Changing a nanobody against acetolactate synthase

The target is acetolactate synthase from Pontibaca methylaminivorans, possibly a single domain of it: MASGPYAVPSGQPVELHEVLTDDAPGELWLRFRFIAPEMGAADAEDSAADTAFLCKEVALPYMAAYGLDPARIVISFSEIETPFGEPASGIAQLFESFLPQSSDCIWEGL

The starting nanobody is: QVQLVETGGGLVQPGGSLRLSCTASGFSISRQIMTWYRQAPGKQRELVAVISGSGSRTNYTDSVRGRFTISRDNTKNMVYLQMNSLKPEDTAVYYCNVVPLDSWGQGTQVTVSS

Co-folded model of the target and the binder:
């Protein structure tokens, strides 16, 4: 399966580099971690719209293909690759959380 | 380098069992979705089983549900596929994979034949 680049509304290049799970009894969260090297030059609103697009067009199809039913999807952009959970001082990043519903992703405004 | 190596395949009679192993190196599988796929001659590669990072969630394609069990040992960085009640239609090369990696190892051949 291709990991990118994906055609997002802003036109900036993005590449899916990692999908992580947060498993807890009764609740599954999936984190789709993208590299977006040009996000520092993009408007924050454009990058946020890109994450909503990726949730609907990339994350939902992945979950359907694998038969997973997460309670939440987190889409993240990072300007460069960083290890999960480590400080990213000076590196542009964006995190958006969504509630998956059928064929749509409902933005949670975090 | 990210590498996945499948072992444990072989020739087995219908109704038999095999346990496949997948050894991951170059990354930790502990938070990753791990999968098994298979590809029979002349067919497209198909998903067989899925397991979440802790192992709390699993899923299977219908043709193997109840017969195959995916499991993992995060301390050894390994994934397993226990295959019971094997049928000739299970004959294929089996591959493990990590989401969203789009490169494949050599796989391991499973042949179910009387």

The site spans the target's strand from L16 to T21, the following loop with D23 and L28, and a helix carrying Y62 and Y66 that leads into G67 and L68. Nanobody numbering is sequential, and the starting design is the first running best. Nothing here was measured: structures and binding effects alike are computational predictions.

1. What does G53K do in CDR2? It is expected to reduce affinity sharply. The glycine's backbone hydrogen-bonds to target T21, while the lysine candidate has no reliable binding pose. That backbone contact may depend on glycine's small size or flexibility.

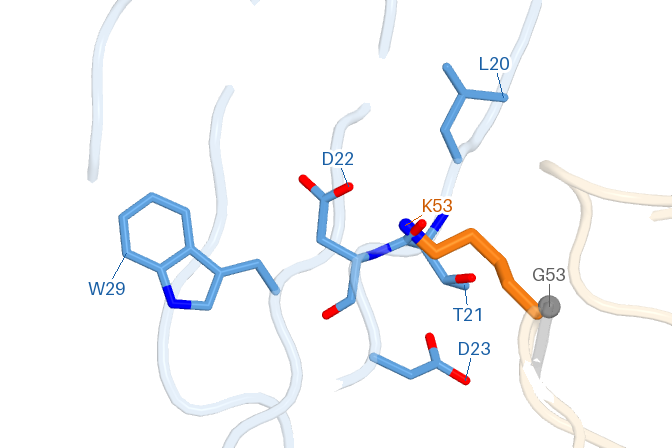
G53K overlaid on the earlier pose near target T21 and D23, with old side chains gray, new ones orange and target residues blue. Dashes in these pictures mark polar contacts in a single prediction; the text follows the consensus of the predictions, so the two can differ.

2. How does I33S in CDR1 fare together with G53H? A large reduction in affinity is expected. I33 rests against target T21 and L68, and serine offers less nonpolar surface, while histidine adds bulk at G53. With no dependable pose, either could be responsible.

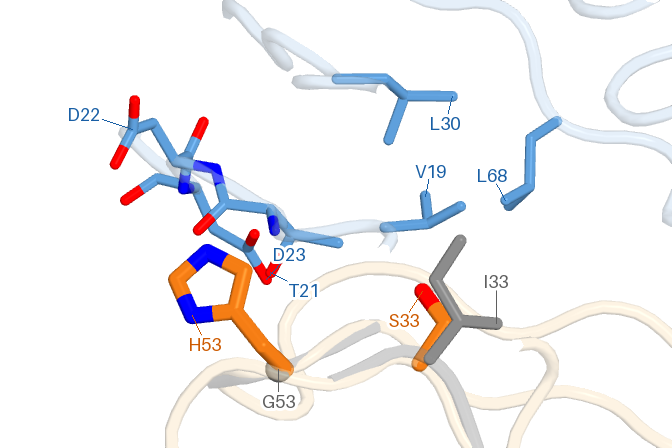
I33S and G53H on the earlier pose, near target T21 and L68.

3. What follows from S52P, S56G and N59E in CDR2? They are expected to reduce affinity greatly. Both serines hydrogen-bond to target D23, and N59 bonds to the backbone of target Y66. All the replacements lack side-chain hydrogen-bond donors, which may be why the placement becomes uncertain.

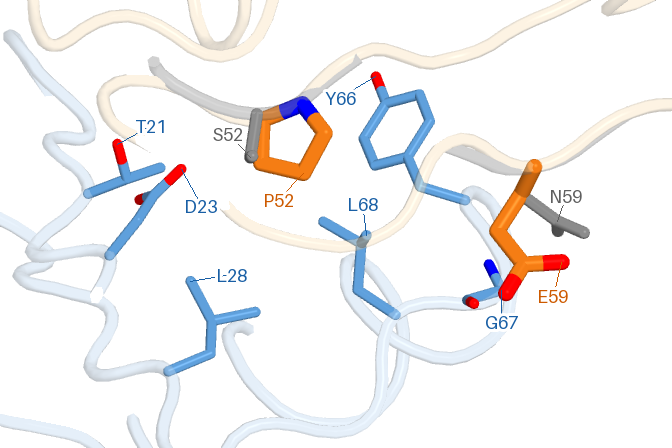
S52P and N59E on the earlier pose, near target D23 and Y66.

4. What about R31I in CDR1 with S52G? Expected affinity drops steeply. R31 lies against target L20 and F84 and makes backbone hydrogen bonds with T21. Isoleucine has less reach, and glycine removes the hydroxyl that meets target D23. No clear pose emerges to separate these effects.

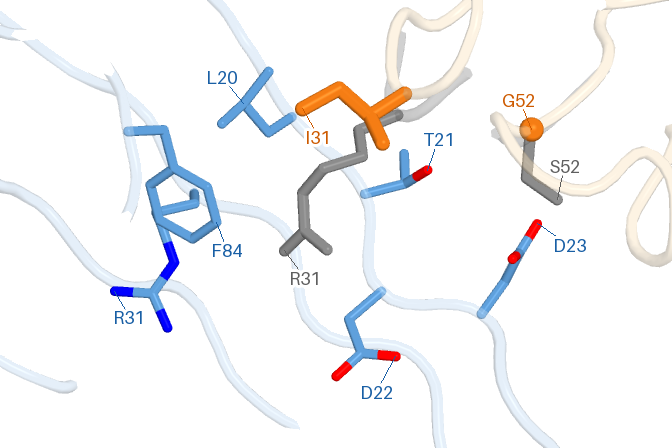
R31I and S52G near target L20, T21, D23 and F84.

5. What does N59G do alone? It is expected to reduce affinity severely. Glycine lacks the amide that bonds to the target's Y66 backbone and the bulk that touches G67. The model cannot place this candidate reliably, suggesting that asparagine anchors the binder at the helix end.

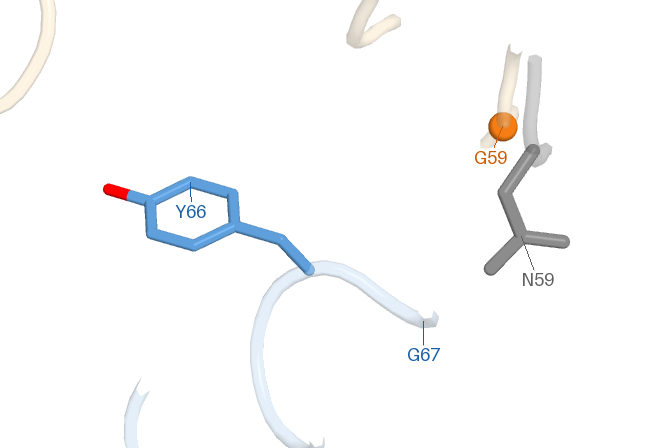
N59G beside target Y66 and G67.

6. How does P100A in CDR3 turn out? A large loss of affinity is expected. The proline nestles against target L16, E18, V19 and Y62, whereas alanine yields no settled pose. The ring probably supplies both a close fit and a constrained backbone.

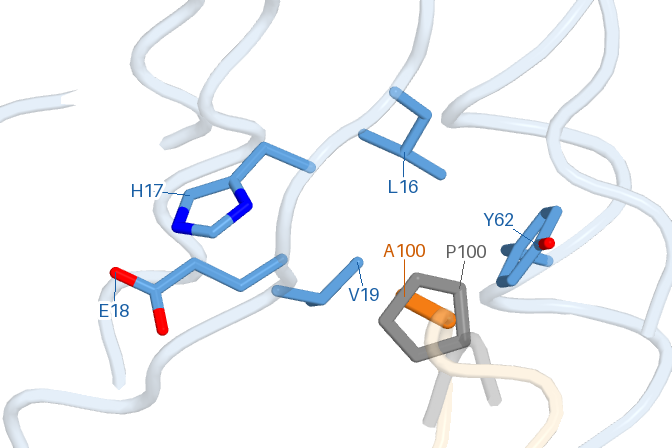
P100A near target L16, E18, V19 and Y62.

7. What comes of combining T35R, S54Y and N59L? The set is expected to reduce affinity sharply. It puts a long, charged side chain where T35 touches target Y66, a bulky ring where S54 bonds to target D23, and a nonpolar group in place of the N59 amide. The pose is unresolved, and no single cause stands out.

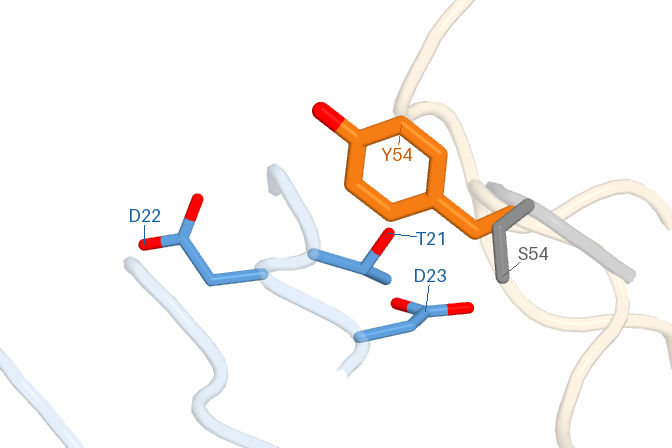
S54Y on the earlier pose, near target D22 and D23.

8. And R31E, N59F and D102P together? They are expected to reduce affinity heavily. Glutamate brings negative charge near an acidic stretch of the target, and phenylalanine cannot reproduce N59's hydrogen bond. D102, in CDR3, has no lasting target contact to lose. Without a trustworthy pose, these explanations remain tentative.

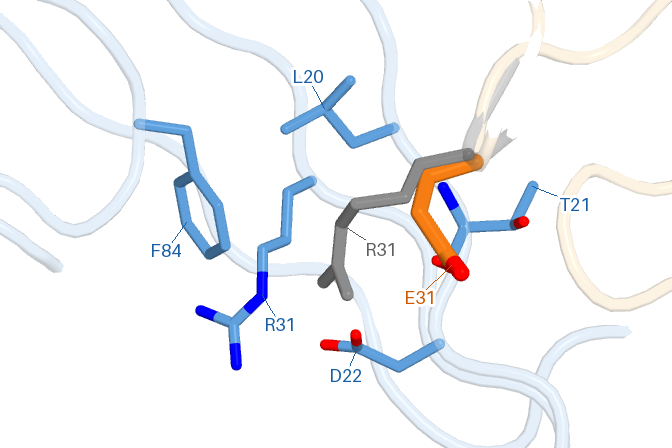
R31E on the earlier pose, near target L20, D22 and F84.

9. What happens with R57L, N59Q and V99I? A large reduction in affinity is expected. L57 still touches target L28, and I99 still meets V19, Y62 and Y66, but the longer Q59 bonds to the backbone of target G67 instead of Y66. Binder I33 and V50 lose target L68, and P100 loses V19, suggesting that the combination loosens the fit.

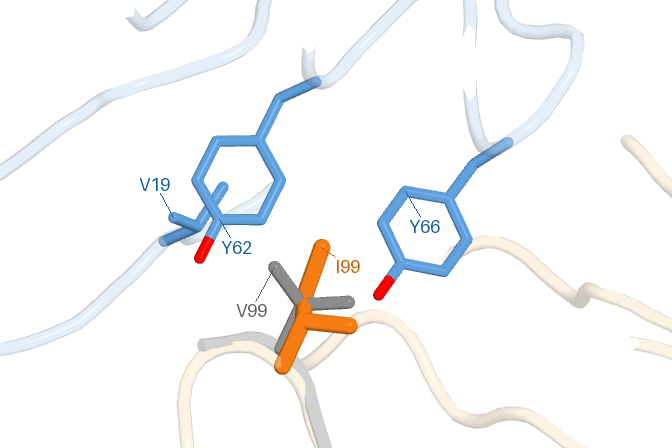
V99I beside target V19, Y62 and Y66.

10. How do G53M, V99T and D102N fare? Expected affinity falls a long way. Methionine adds bulk at G53, and threonine introduces a hydroxyl where V99 meets target V19, Y62 and Y66. Either might explain the lack of a credible pose, though D102N cannot be excluded.

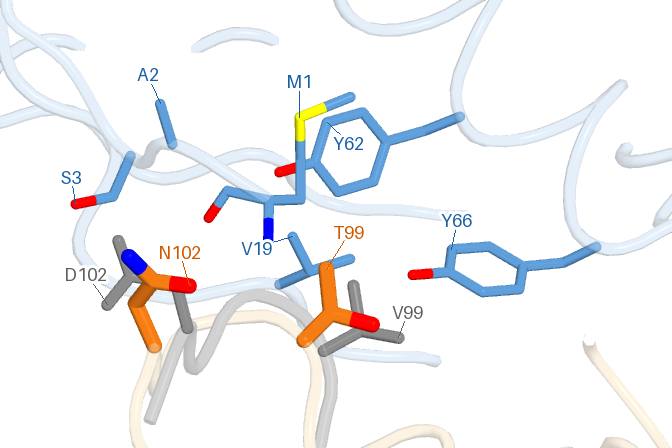
V99T and D102N on the earlier pose, with target M1, V19, Y62 and Y66.

11. What does S52L do alone? It is expected to enhance affinity, and this candidate becomes the running best. Leucine trades serine's hydrogen bond to target D23 for contact with T21, L28 and L68. Binder Q32 gains a hydrogen bond to target E18, while S56 loses D23, and I33 and V50 lose L68. Filling this largely nonpolar patch apparently outweighs the losses.

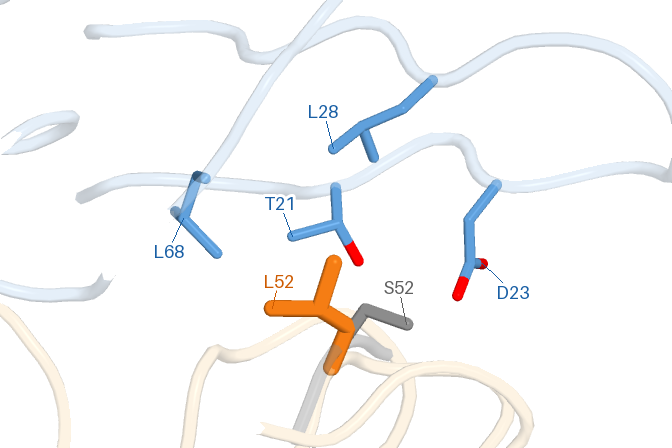
S52L among target T21, D23, L28 and L68.

12. What follows from adding Q32L and P100Y? They are expected to reduce affinity greatly. Leucine cannot keep Q32's hydrogen bond to target E18, and tyrosine may crowd the proline's place against the target strand and Y62. No firm pose is available to test either idea.

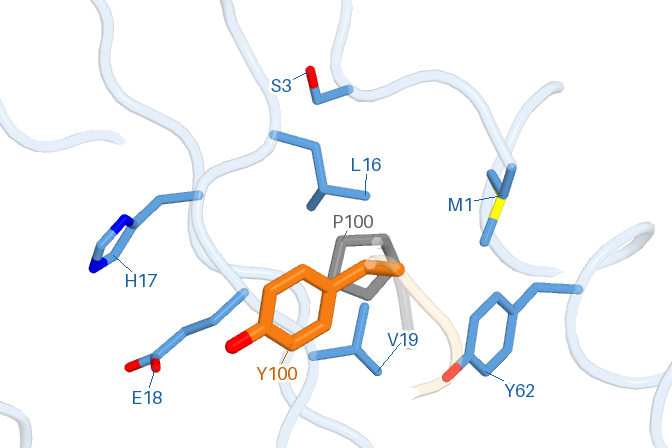
P100Y near target L16, H17, E18, V19 and Y62.

13. What about Q32R, S54D and D102R? Together they are expected to enhance affinity, and all are carried forward. R32 forms a salt bridge with target E18 and lies against L20, while binder R31 gains a salt bridge with target D22. R102 grazes target H17, where D102 grazed M1, and P100 loses H17. D54 replaces serine's hydrogen bonding with a like charge near target D23. The salt bridges may offset that repulsion, but no change is tested separately.

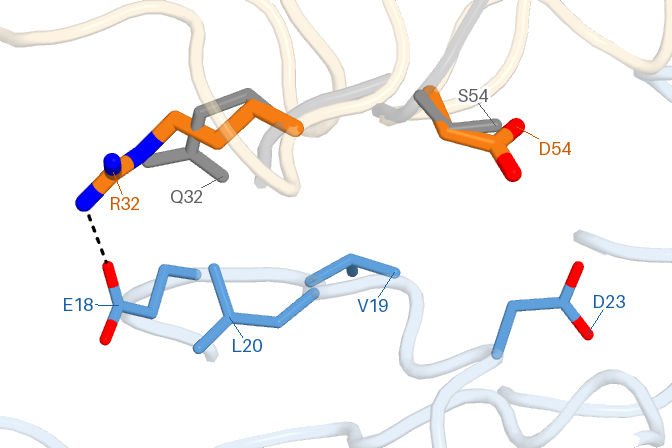
Q32R and S54D with target E18, L20 and D23.

14. How do G55P in CDR2 and L101N in CDR3 turn out? The pair is expected to enhance affinity and joins the running best. Position 55 has no persistent target contact before or after, and N101 only brushes target M1 and Y66, as leucine did. Binder R31 even loses target L20 and D22. The contacts do not explain the gain, though proline might stiffen CDR2.

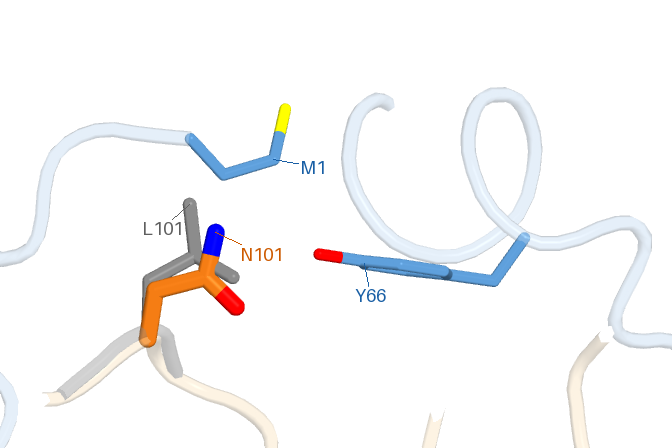
L101N near target M1 and Y66.

15. What does D54R do? It is expected to reduce affinity. Arginine replaces the like-charge pairing at target D23 with salt bridges to D22 and D23, and binder P55 gains contact with D23 and L28. However, the backbone hydrogen bond of position 54 moves from target D23 to T21, and G53 loses its own bond to T21. This rearrangement may cost more than the charge pairing returns, so D54 stays.

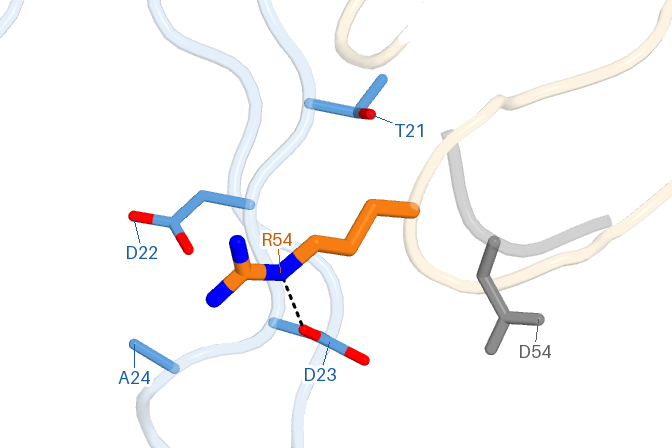
D54R near target T21, D22 and D23.

16. What comes of I33Y, V99W and P100L? A steep reduction in affinity is expected. Larger side chains replace I33 against target T21, V99 against V19, Y62 and Y66, and P100 against the strand. The candidate has no reliable pose, plausibly because of crowding.

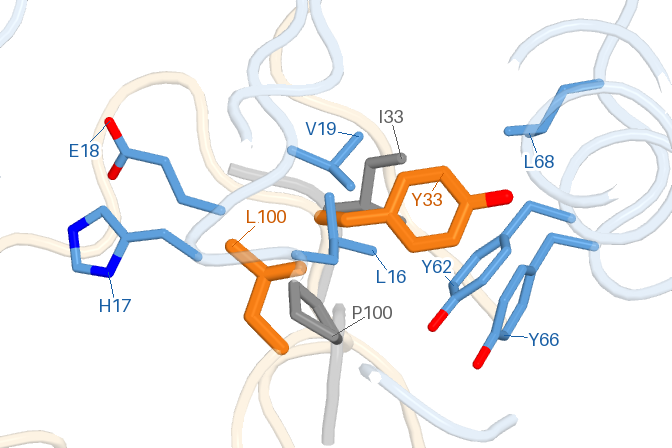
P100L and I33Y on the earlier pose, near target V19, Y62, Y66 and L68.

17. And P100L by itself? It is expected to reduce affinity sharply. Leucine keeps the contacts with target L16, E18 and V19 and adds Y62, and binder R31 regains its salt bridge with target D22. However, framework Y37 loses a hydrogen bond to target Y66. Since alanine also fares poorly here, proline's shape and rigidity probably matter more than extra contact.

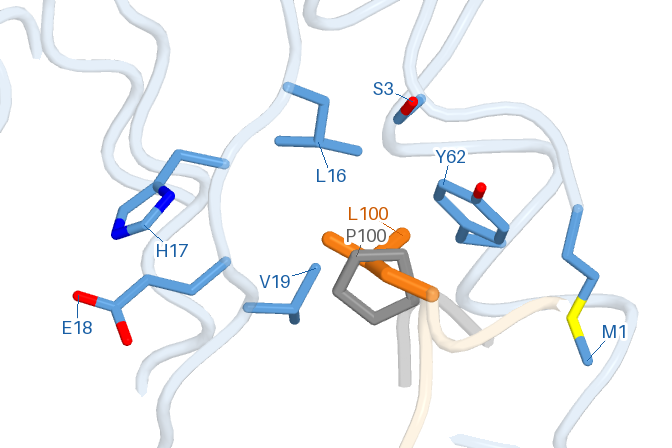
P100L near target L16, E18, V19 and Y62.

The overall best is candidate 14, which carries Q32R, S52L, S54D, G55P, L101N and D102R. It has a confidently modelled interface and is expected to enhance affinity greatly over the start: QVQLVETGGGLVQPGGSLRLSCTASGFSISRRIMTWYRQAPGKQRELVAVILGDPSRTNYTDSVRGRFTISRDNTKNMVYLQMNSLKPEDTAVYYCNVVPNRSWGQGTQVTVSS

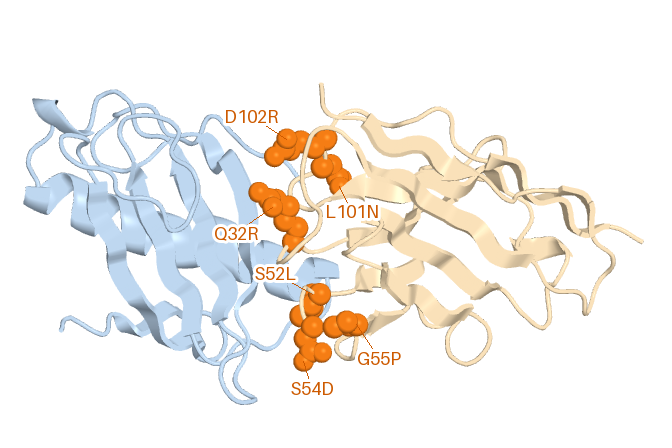
The final complex, with the target pale blue, the binder pale orange and changed side chains as orange spheres.

Along the target's strand, the predictions favor proline at binder position 100 against L16, E18 and V19, and backbone hydrogen bonds from binder R31 and G53 to T21, with I33 resting alongside. Around target Y66, they favor keeping a compact, nonpolar V99, the contacts from T35, L47 and V50, and hydrogen bonds from Y37 and the short amide of N59. The patch at target L28 and L68 suits leucine at binder position 52.

The best design also meets the target's acidic residues with arginines, R32 at E18 and R57 at D23, and bonds R102 to the H17 backbone. R32, D54, P55, N101 and R102 are supported only in combination. The predictions argue against adding bulk at G53, replacing N59 or P100, and gaining salt bridges at position 54 at the expense of the CDR2 backbone's fit.